# Tuning an antibody Fv against a phage coil containing protein

The target is a coil containing protein from an unclassified member of the Caudoviricetes, the tailed phages. Its sequence, possibly a single domain, is: MEKIITYVKPEVVGSYPSYTTILRACVKVKRTVMVLDRSYSDCYAAINAADNVAKSLGYNHKRVENCKNVWSKV

The site spans strands and loops where lysines and an arginine lie among hydrophobic side chains. Every structure and binding effect here comes from computation, with nothing measured.

The starting Fv: VH: EVQLVESGGGVVQPGRSLRLSCAASEFISIDQDMHWVRQAPGKGLEWVALIDLLLDEKYYADSVKGRFTISRDNSKNTLYLQMNSLRAEDTAVYYCAREEPMEGSERYSMAVWGQGTTVTVSS VL: EIVMTQSPAFMSATPGDKVNISCKASQDIGNDLNWYQQKPGEAAIFIIQEASNLAPGISPRFSGSGYGTDFTLTINNIESEDAAYYFCLQDDDYPLTFGGGTKVEIK

The predicted pose of the binder on its target:
């Protein structure tokens, strides 16, 4: 059964000397990575957004791992 | 611009070991898988191994499985290939490659390659 | 393991020609097919993603087509700088596999 990963990654935005780190909600299946358009400052909001994408694709079993969630269909 | 620089190649006898390194000039995101690809003299390209840190998974070509180990140290932006029990047929130029996001696509592909390091296995 | 078969192994072309290179997969890989260019003594250069998506900075004279098992790389208005080996790569399933390559010479 194919698995997908939901995760959050930082992105540095802005220009010298005003840099800010934002968070992106991400979903990865093999070599395909969907990065959601919305930026986040809260890690929990970001991972919840990515998790909602996994649920919308029919994935219903989540295994929590360090810094990511691994989803499968059961 | 990202540059990948391989090192650790050399001439070794069959049955010996070598460790290849691939240093990246820029920070590598944990969702950018990295690969080793080799090319024997006068031959085509052969995919060797890949590491996916998000899934904590490593994949190998059948020709090297059990003998080679791929690993990555994100704190040093460095990819490694531990090559044990080397054989004459492992003689090749070894390239490291990094997957990149592509504009207009959600698919990551091996877009950035190093210049290669040469491994020669001979008596 | 998915076997990728390229043809022809070698071709010679005249500047201005249209060149087609074939790549066939031993099983359905959808559009999970990439193309690479390699000049002697150099690392490969990524030219086509997902069968048909041109990589950034690559001349629009290159195009790709195909789906499933039969794929084609097309070089329109070929130029002397296009002389190289061309490889297809499937990234649908492990192990990843390259085609045997096609050497293109320009007269």
């Amino acid at each position: 059964m194919e698995k997908i990963i939901t995760y959050v990654k930082p992105e540095v935005v802005g220009s010298y000397p005003s840099y800010t780190t934002i968070l992106r909600a991400c979903v990865k299946v093999k070599r395909t990575v969907m990065v959601l358009d919305r930026s986040y400052s809260d890690c929990y909001a970001a991972i919840n957004a990515a998790d909602n994408v996994a649920k919308s694709l029919g994935y219903n079993h989540k295994r929590v791992e360090n810094c990511k969630n691994v989803w499968s269909k059961v | 611009e990202v540059q990948l620089v391989e090192s650790g190649g050399g001439v070794v006898q069959p049955g010996r070991s070598l460790r290849l390194s691939c240093a990246a000039s820029e920070f590598i995101s944990i969702d950018q898988d990295m690969h080793w690809v080799r090319q024997a003299p006068g031959k085509g390209l052969e995919w060797v191994a890949l590491i996916d840190l998000l899934l904590d998974e490593k994949y190998y070509a059948d020709s090297v499985k059990g003998r080679f180990t791929i690993s990555r140290d994100n704190s040093k932006n460095t990819l490694y290939l531990q090559m044990n029990s080397l054989r004459a047929e492992d003689t090749a130029v070894y390239y490291c490659a990094r997957e990149e996001p592509m504009e207009g696509s959600e698919r990551y592909s091996m877009a950035v390659w190093g210049q290669g390091t040469t491994v020669t296995v001979s008596s | 393991e998915i076997v990728m078969t390229q043809s022809p192994a070698f071709m010679s072309a005249t500047p201005g020609d249209k060149v087609n290179i074939s790549c066939k997969a031993s099983q359905d890989i959808g559009n999970d097919l990439n193309w690479y260019q390699q000049k002697p003594g150099e690392a490969a250069i990524f030219i086509i993603q997902e069968a048909s998506n041109l990589a950034p900075g690559i001349s629009p004279r290159f195009s790709g087509s195909g789906y499933g098992t039969d794929f084609t790389l097309t070089i329109n208005n070929i130029e002397s700088e296009d002389a190289a080996y061309y490889f297809c790569l499937q990234d649908d399933d492990y192990p990843l596999t390259f085609g045997g390559g096609t050497k293109v010479e320009i007269k």

Numbering runs sequentially along each chain, and binder residues are marked heavy or light. Initially, heavy Asp31 meets target Tyr7 and Lys9, while heavy Asp33 and Asp52 pair with target Lys28. CDR-H3 lies along target Arg31 to Met34, and CDR-L3 reaches target Lys30 and Arg31.

## CDR-H3 and its neighbouring loops

In the variant with heavy p.Asp31Tyr, p.Arg107Asp and p.Tyr108Gln, predicted recognition of the target is poorer than in the starting design, which remains the incumbent. Heavy Asp31 in CDR-H1 and Tyr108 in CDR-H3 both normally bond to target Lys9. Losing both partners may hurt, but the candidate cannot be placed reliably.

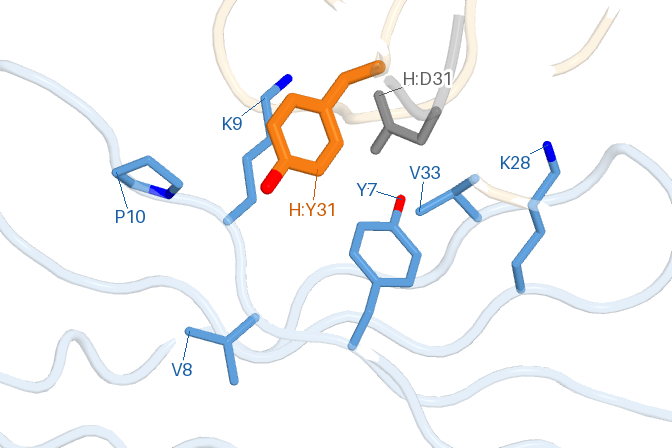
Heavy p.Asp31Tyr is shown with the old side chain gray, the new one orange and target residues, including Tyr7 and Lys9, blue. The close-ups each come from a single predicted structure, whose polar contacts are dashed; the description keeps to bonds found in a majority of the models.

The modelled outcome of heavy p.Glu106Ile with p.Arg107Leu is essentially no change in engagement. Leucine removes a positive charge beside target Arg31 and, in a shifted pose, takes over heavy Tyr108's backbone bond to that arginine and its contact with target Val33. Light Asp32 gains a salt bridge while heavy Asp52 loses one. The trades seem to cancel, and the incumbent stays.

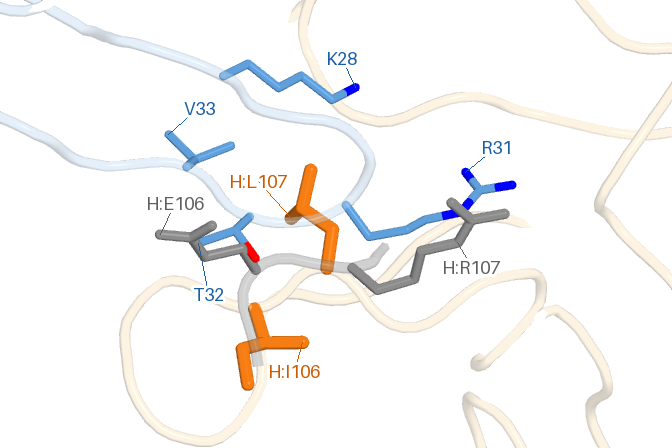
Heavy p.Glu106Ile and p.Arg107Leu appear near target Arg31, Thr32 and Val33, with the old binder laid onto the new pose.

Put simply, heavy p.Glu106Tyr and p.Arg107Lys with light p.Gly30Arg are predicted to leave the binder sticking just as before. Tyrosine keeps glutamate's backbone bond to target Val33, lysine keeps the positive charge near target Arg31, and the new CDR-L1 arginine finds no lasting partner. None is carried forward.

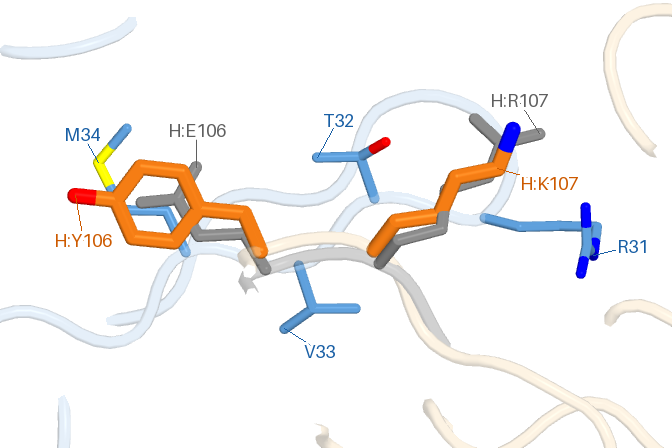
Heavy p.Glu106Tyr and p.Arg107Lys are drawn beside target Arg31 through Met34.

When heavy p.Glu106Thr and light p.Asp91Asn enter the incumbent, predicted binding improves. Threonine, a branched residue suited to extended backbones, keeps the bond to target Val33 and rests against target Thr32. In CDR-L3, asparagine hydrogen-bonds to target Arg31 where aspartate made a salt bridge. Either swap could be responsible, and both are kept.

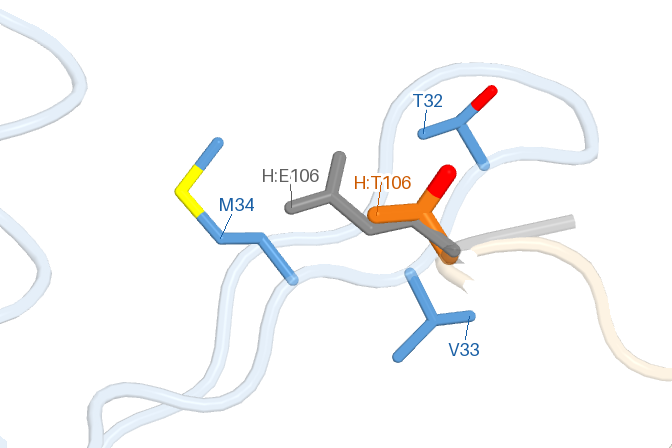
Heavy p.Glu106Thr is shown with target Thr32, Val33 and Met34.

In the candidate combining heavy p.Arg107Lys with light p.Gly30Arg and p.Asn91Asp, computed recognition is poorer than the incumbent's. Light Asp91 regains its salt bridge, but lysine lacks arginine's hydrogen bonds to target Thr32 and the target Arg31 backbone while retaining the like charge. Light Tyr94 also loses its bond to target Arg31, and light Arg30 stays idle.

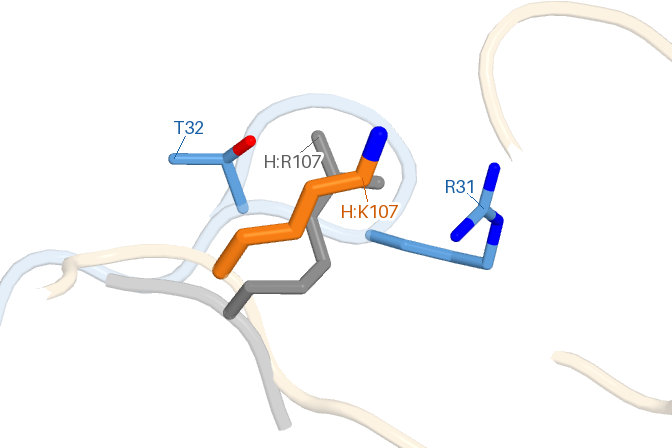
Heavy p.Arg107Lys is drawn next to target Arg31 and Thr32.

The expected outcome of just heavy p.Arg107Lys and light p.Asn91Asp is also a loss of engagement. No dependable structure shows what becomes of the hydrogen bonds around target Arg31, but the pair evidently fares worse here even without light Arg30. The incumbent holds.

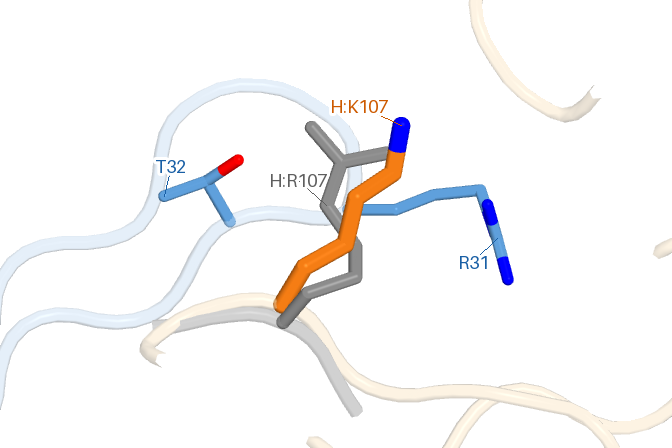
Target Arg31 and Thr32 accompany heavy p.Arg107Lys.

## Around target Tyr7, Lys9 and Lys28

Heavy p.Leu54Phe and p.Thr106Val with light p.Tyr94Thr make the binder stick less tightly in the prediction. In the incumbent, heavy Leu54 of CDR-H2 nestles against target Tyr7 and Lys28, heavy Thr106 against target Thr32, and light Tyr94 against target Arg31. Phenylalanine might crowd its spot, or the light threonine fall short, but the new arrangement is uncertain.

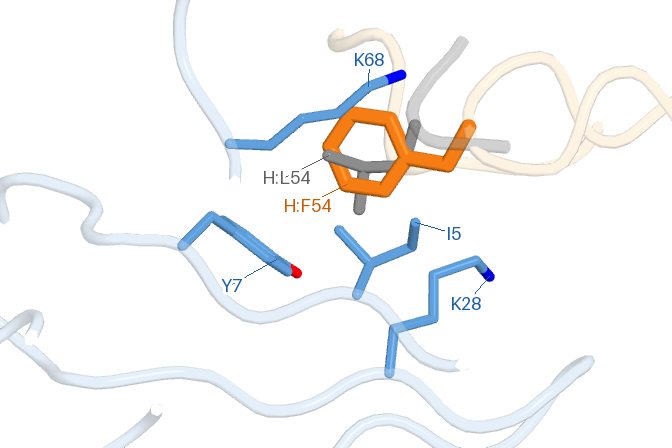
Heavy p.Leu54Phe is shown among target Ile5, Tyr7, Lys28 and Lys68.

When heavy p.Asp31Tyr and p.Asp52Phe are introduced, modelled binding weakens. These aspartates form salt bridges with target Lys9 and Lys28, respectively, which neutral rings cannot reproduce. That is a plausible cause, though no trustworthy pose confirms it.

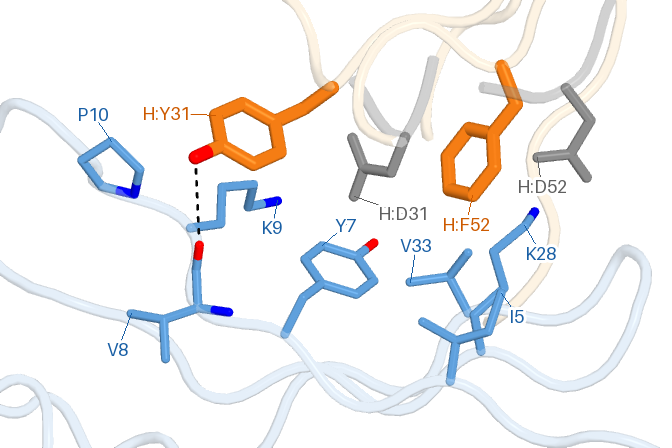
Heavy p.Asp31Tyr and p.Asp52Phe appear with target Tyr7, Lys9 and Lys28.

In the heavy p.Asp31Met and p.Tyr108Glu variant, predicted recognition falls below the incumbent's. Both partners of target Lys9 are replaced, including the ring that covers target Val33. The new acid apparently cannot compensate, although its position is unresolved.

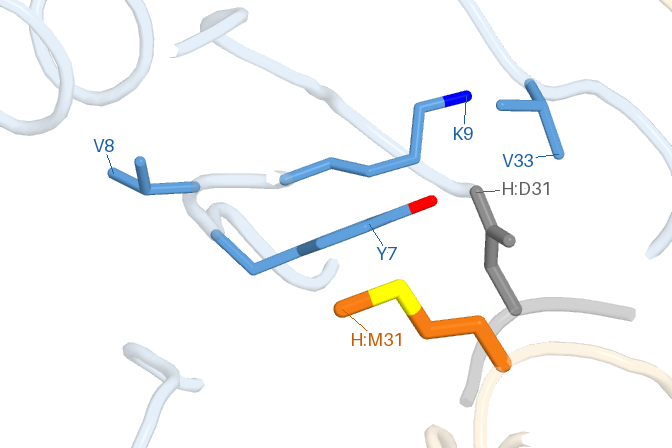
Heavy p.Asp31Met is drawn with target Tyr7, Lys9 and Val33.

## Around target Lys30 and Arg31

The computed outcome of heavy p.Ser29Phe and p.Glu99Phe with light p.Asp93Ser is a loss of engagement. Beforehand, heavy Ser29 only grazes target Lys9 and light Asp93 has no stable contact, whereas heavy Glu99 in CDR-H3 forms a salt bridge with target Arg31. Removing that bridge is the natural suspect, but the candidate's geometry is too uncertain to tell.

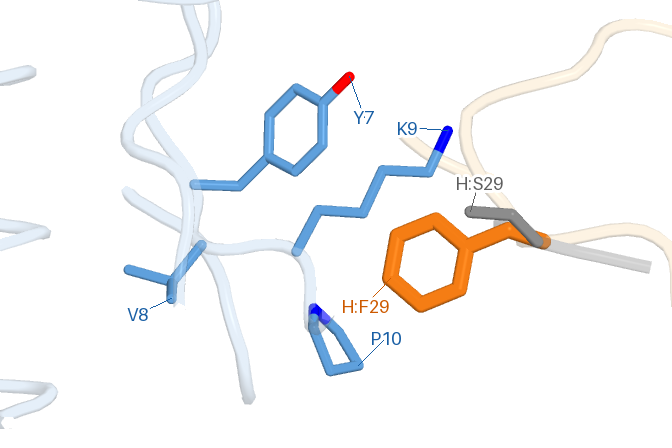
Heavy p.Ser29Phe is shown beside target Tyr7 through Pro10.

Light p.Gly30Arg, p.Tyr94Glu and p.Leu96Phe are predicted to make the binder stick more tightly, and all three join the incumbent. Their direct contacts explain little: arginine has no steady partner, glutamate gives up tyrosine's hydrogen bond to target Arg31, and phenylalanine, like leucine, only brushes that residue. Target Arg31 also leaves light Asn91 and gains a salt bridge with heavy Asp52, so a more acidic environment may be helping.

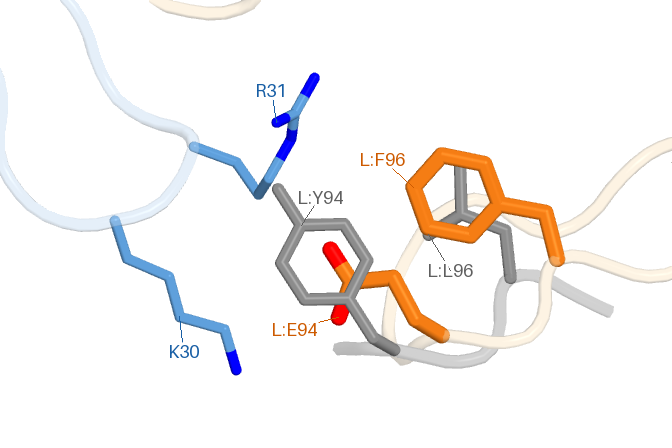
Light p.Tyr94Glu and p.Leu96Phe appear with target Lys30 and Arg31.

When heavy p.Thr106Glu and light p.Asn91Asp and p.Glu94Tyr restore three starting residues, predicted binding weakens. The backbone bond to target Val33 survives, and light Tyr94 again bonds to target Arg31. However, heavy Asp52 loses its bridges to target Lys28 and Arg31, and light Arg30 approaches the like-charged target Lys30. Those costs may dominate, and the reversions are dropped.

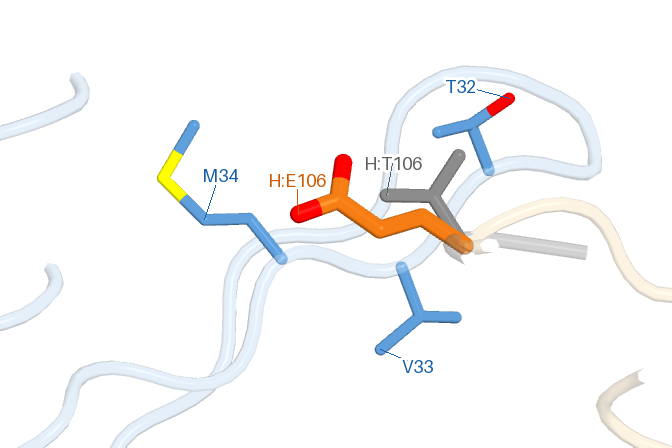
Heavy p.Thr106Glu is drawn with target Thr32, Val33 and Met34.

In the candidate with heavy p.Met34Glu and p.Arg107Lys plus light p.Asn91Asp, modelled recognition improves, making it the incumbent. Heavy position 34 in CDR-H1 has no steady target contact before or after. Heavy Lys107 leans on target Arg31 without arginine's hydrogen bond, and light Asp91 just reaches it.

The pose shifts, however. Heavy Ile30 meets target Tyr7, heavy Leu54 reaches target Val64, and target Lys28 trades its salt bridges for a backbone hydrogen bond with heavy Asp31. The same lysine and aspartate pair lost earlier, so heavy Glu34, the intervening light swaps or both probably change its effect.

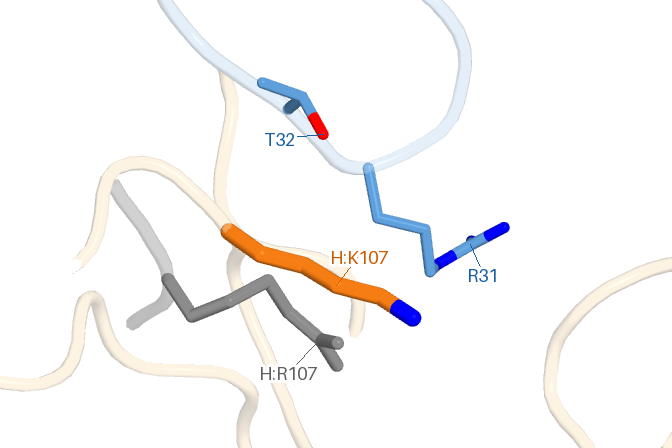
Heavy p.Arg107Lys is shown alongside target Arg31 and Thr32.

## CDR-H2 and the hydrophobic patch

The predicted outcome of heavy p.Leu54Asp with light p.Phe96Glu is a large loss of engagement. In the incumbent, the leucine covers target Ile5, Tyr7 and Val64, and the phenylalanine now lies against target Arg31. No convincing pose emerges, but carboxylates are costly to bury and probably replace these nonpolar contacts poorly, even on a basic target.

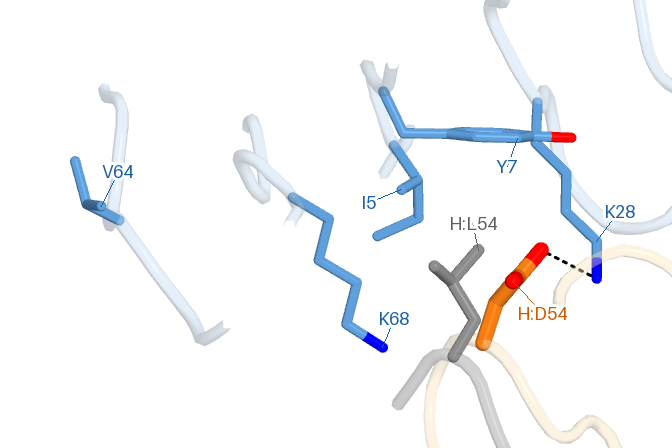
Heavy p.Leu54Asp appears among target Ile5, Tyr7 and Val64.

Put simply, heavy p.Leu54Thr and p.Tyr108Ser are expected to make the binder stick far less tightly. The smaller, polar residues presumably cannot match leucine's coverage of the patch or tyrosine's reach to target Lys9 and Val33. The structure is unsettled, and neither swap can be blamed alone.

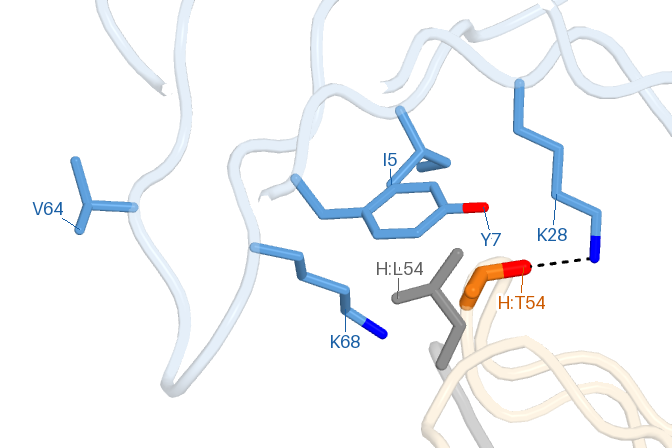
Heavy p.Leu54Thr is drawn with target Ile5, Tyr7 and Val64.

## The interface as a whole

The best design carries heavy p.Met34Glu, p.Glu106Thr and p.Arg107Lys with light p.Gly30Arg, p.Tyr94Glu and p.Leu96Phe, while light position 91 is back to aspartate. It is predicted to bind far better than the start, with moderate confidence in the modelled interface.

Its sequence: VH: EVQLVESGGGVVQPGRSLRLSCAASEFISIDQDEHWVRQAPGKGLEWVALIDLLLDEKYYADSVKGRFTISRDNSKNTLYLQMNSLRAEDTAVYYCAREEPMEGSTKYSMAVWGQGTTVTVSS VL: EIVMTQSPAFMSATPGDKVNISCKASQDIRNDLNWYQQKPGEAAIFIIQEASNLAPGISPRFSGSGYGTDFTLTINNIESEDAAYYFCLQDDDEPFTFGGGTKVEIK

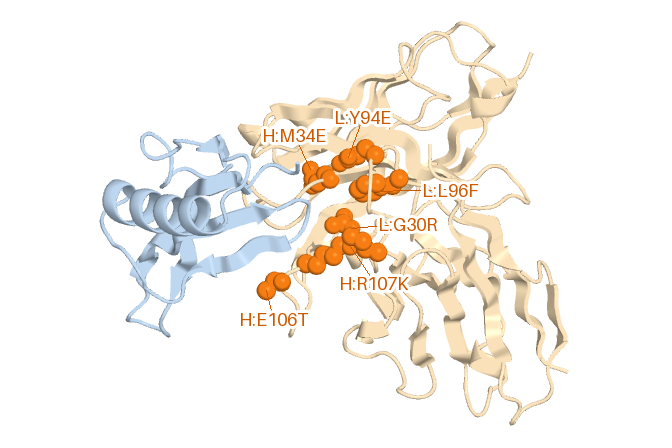
The whole final complex shows the target in pale blue, the binder in pale orange and side chains that differ from the start as orange spheres.

The predictions favor acids placed where they can pair: heavy Asp31 with target Lys9, heavy Glu57 with target Lys3, light Asp92 with target Lys30, and heavy Asp33, heavy Glu99 and light Glu94 around target Arg31. They also favor nonpolar contact from heavy Leu54 on target Ile5, Tyr7 and Val64, light Phe96 on target Arg31, and heavy Tyr108 on target Val33. Heavy Thr106 holds target Val33 through its backbone, while the preferences at heavy 107 and light 91 appear to depend on their surroundings.

Because the swaps come in groups, these assignments are inferences. On that footing, the predictions argue against neutral, bulky replacements for heavy Asp31 or Glu99, against losing the ring of heavy Tyr108, and especially against small polar or acidic residues at heavy 54.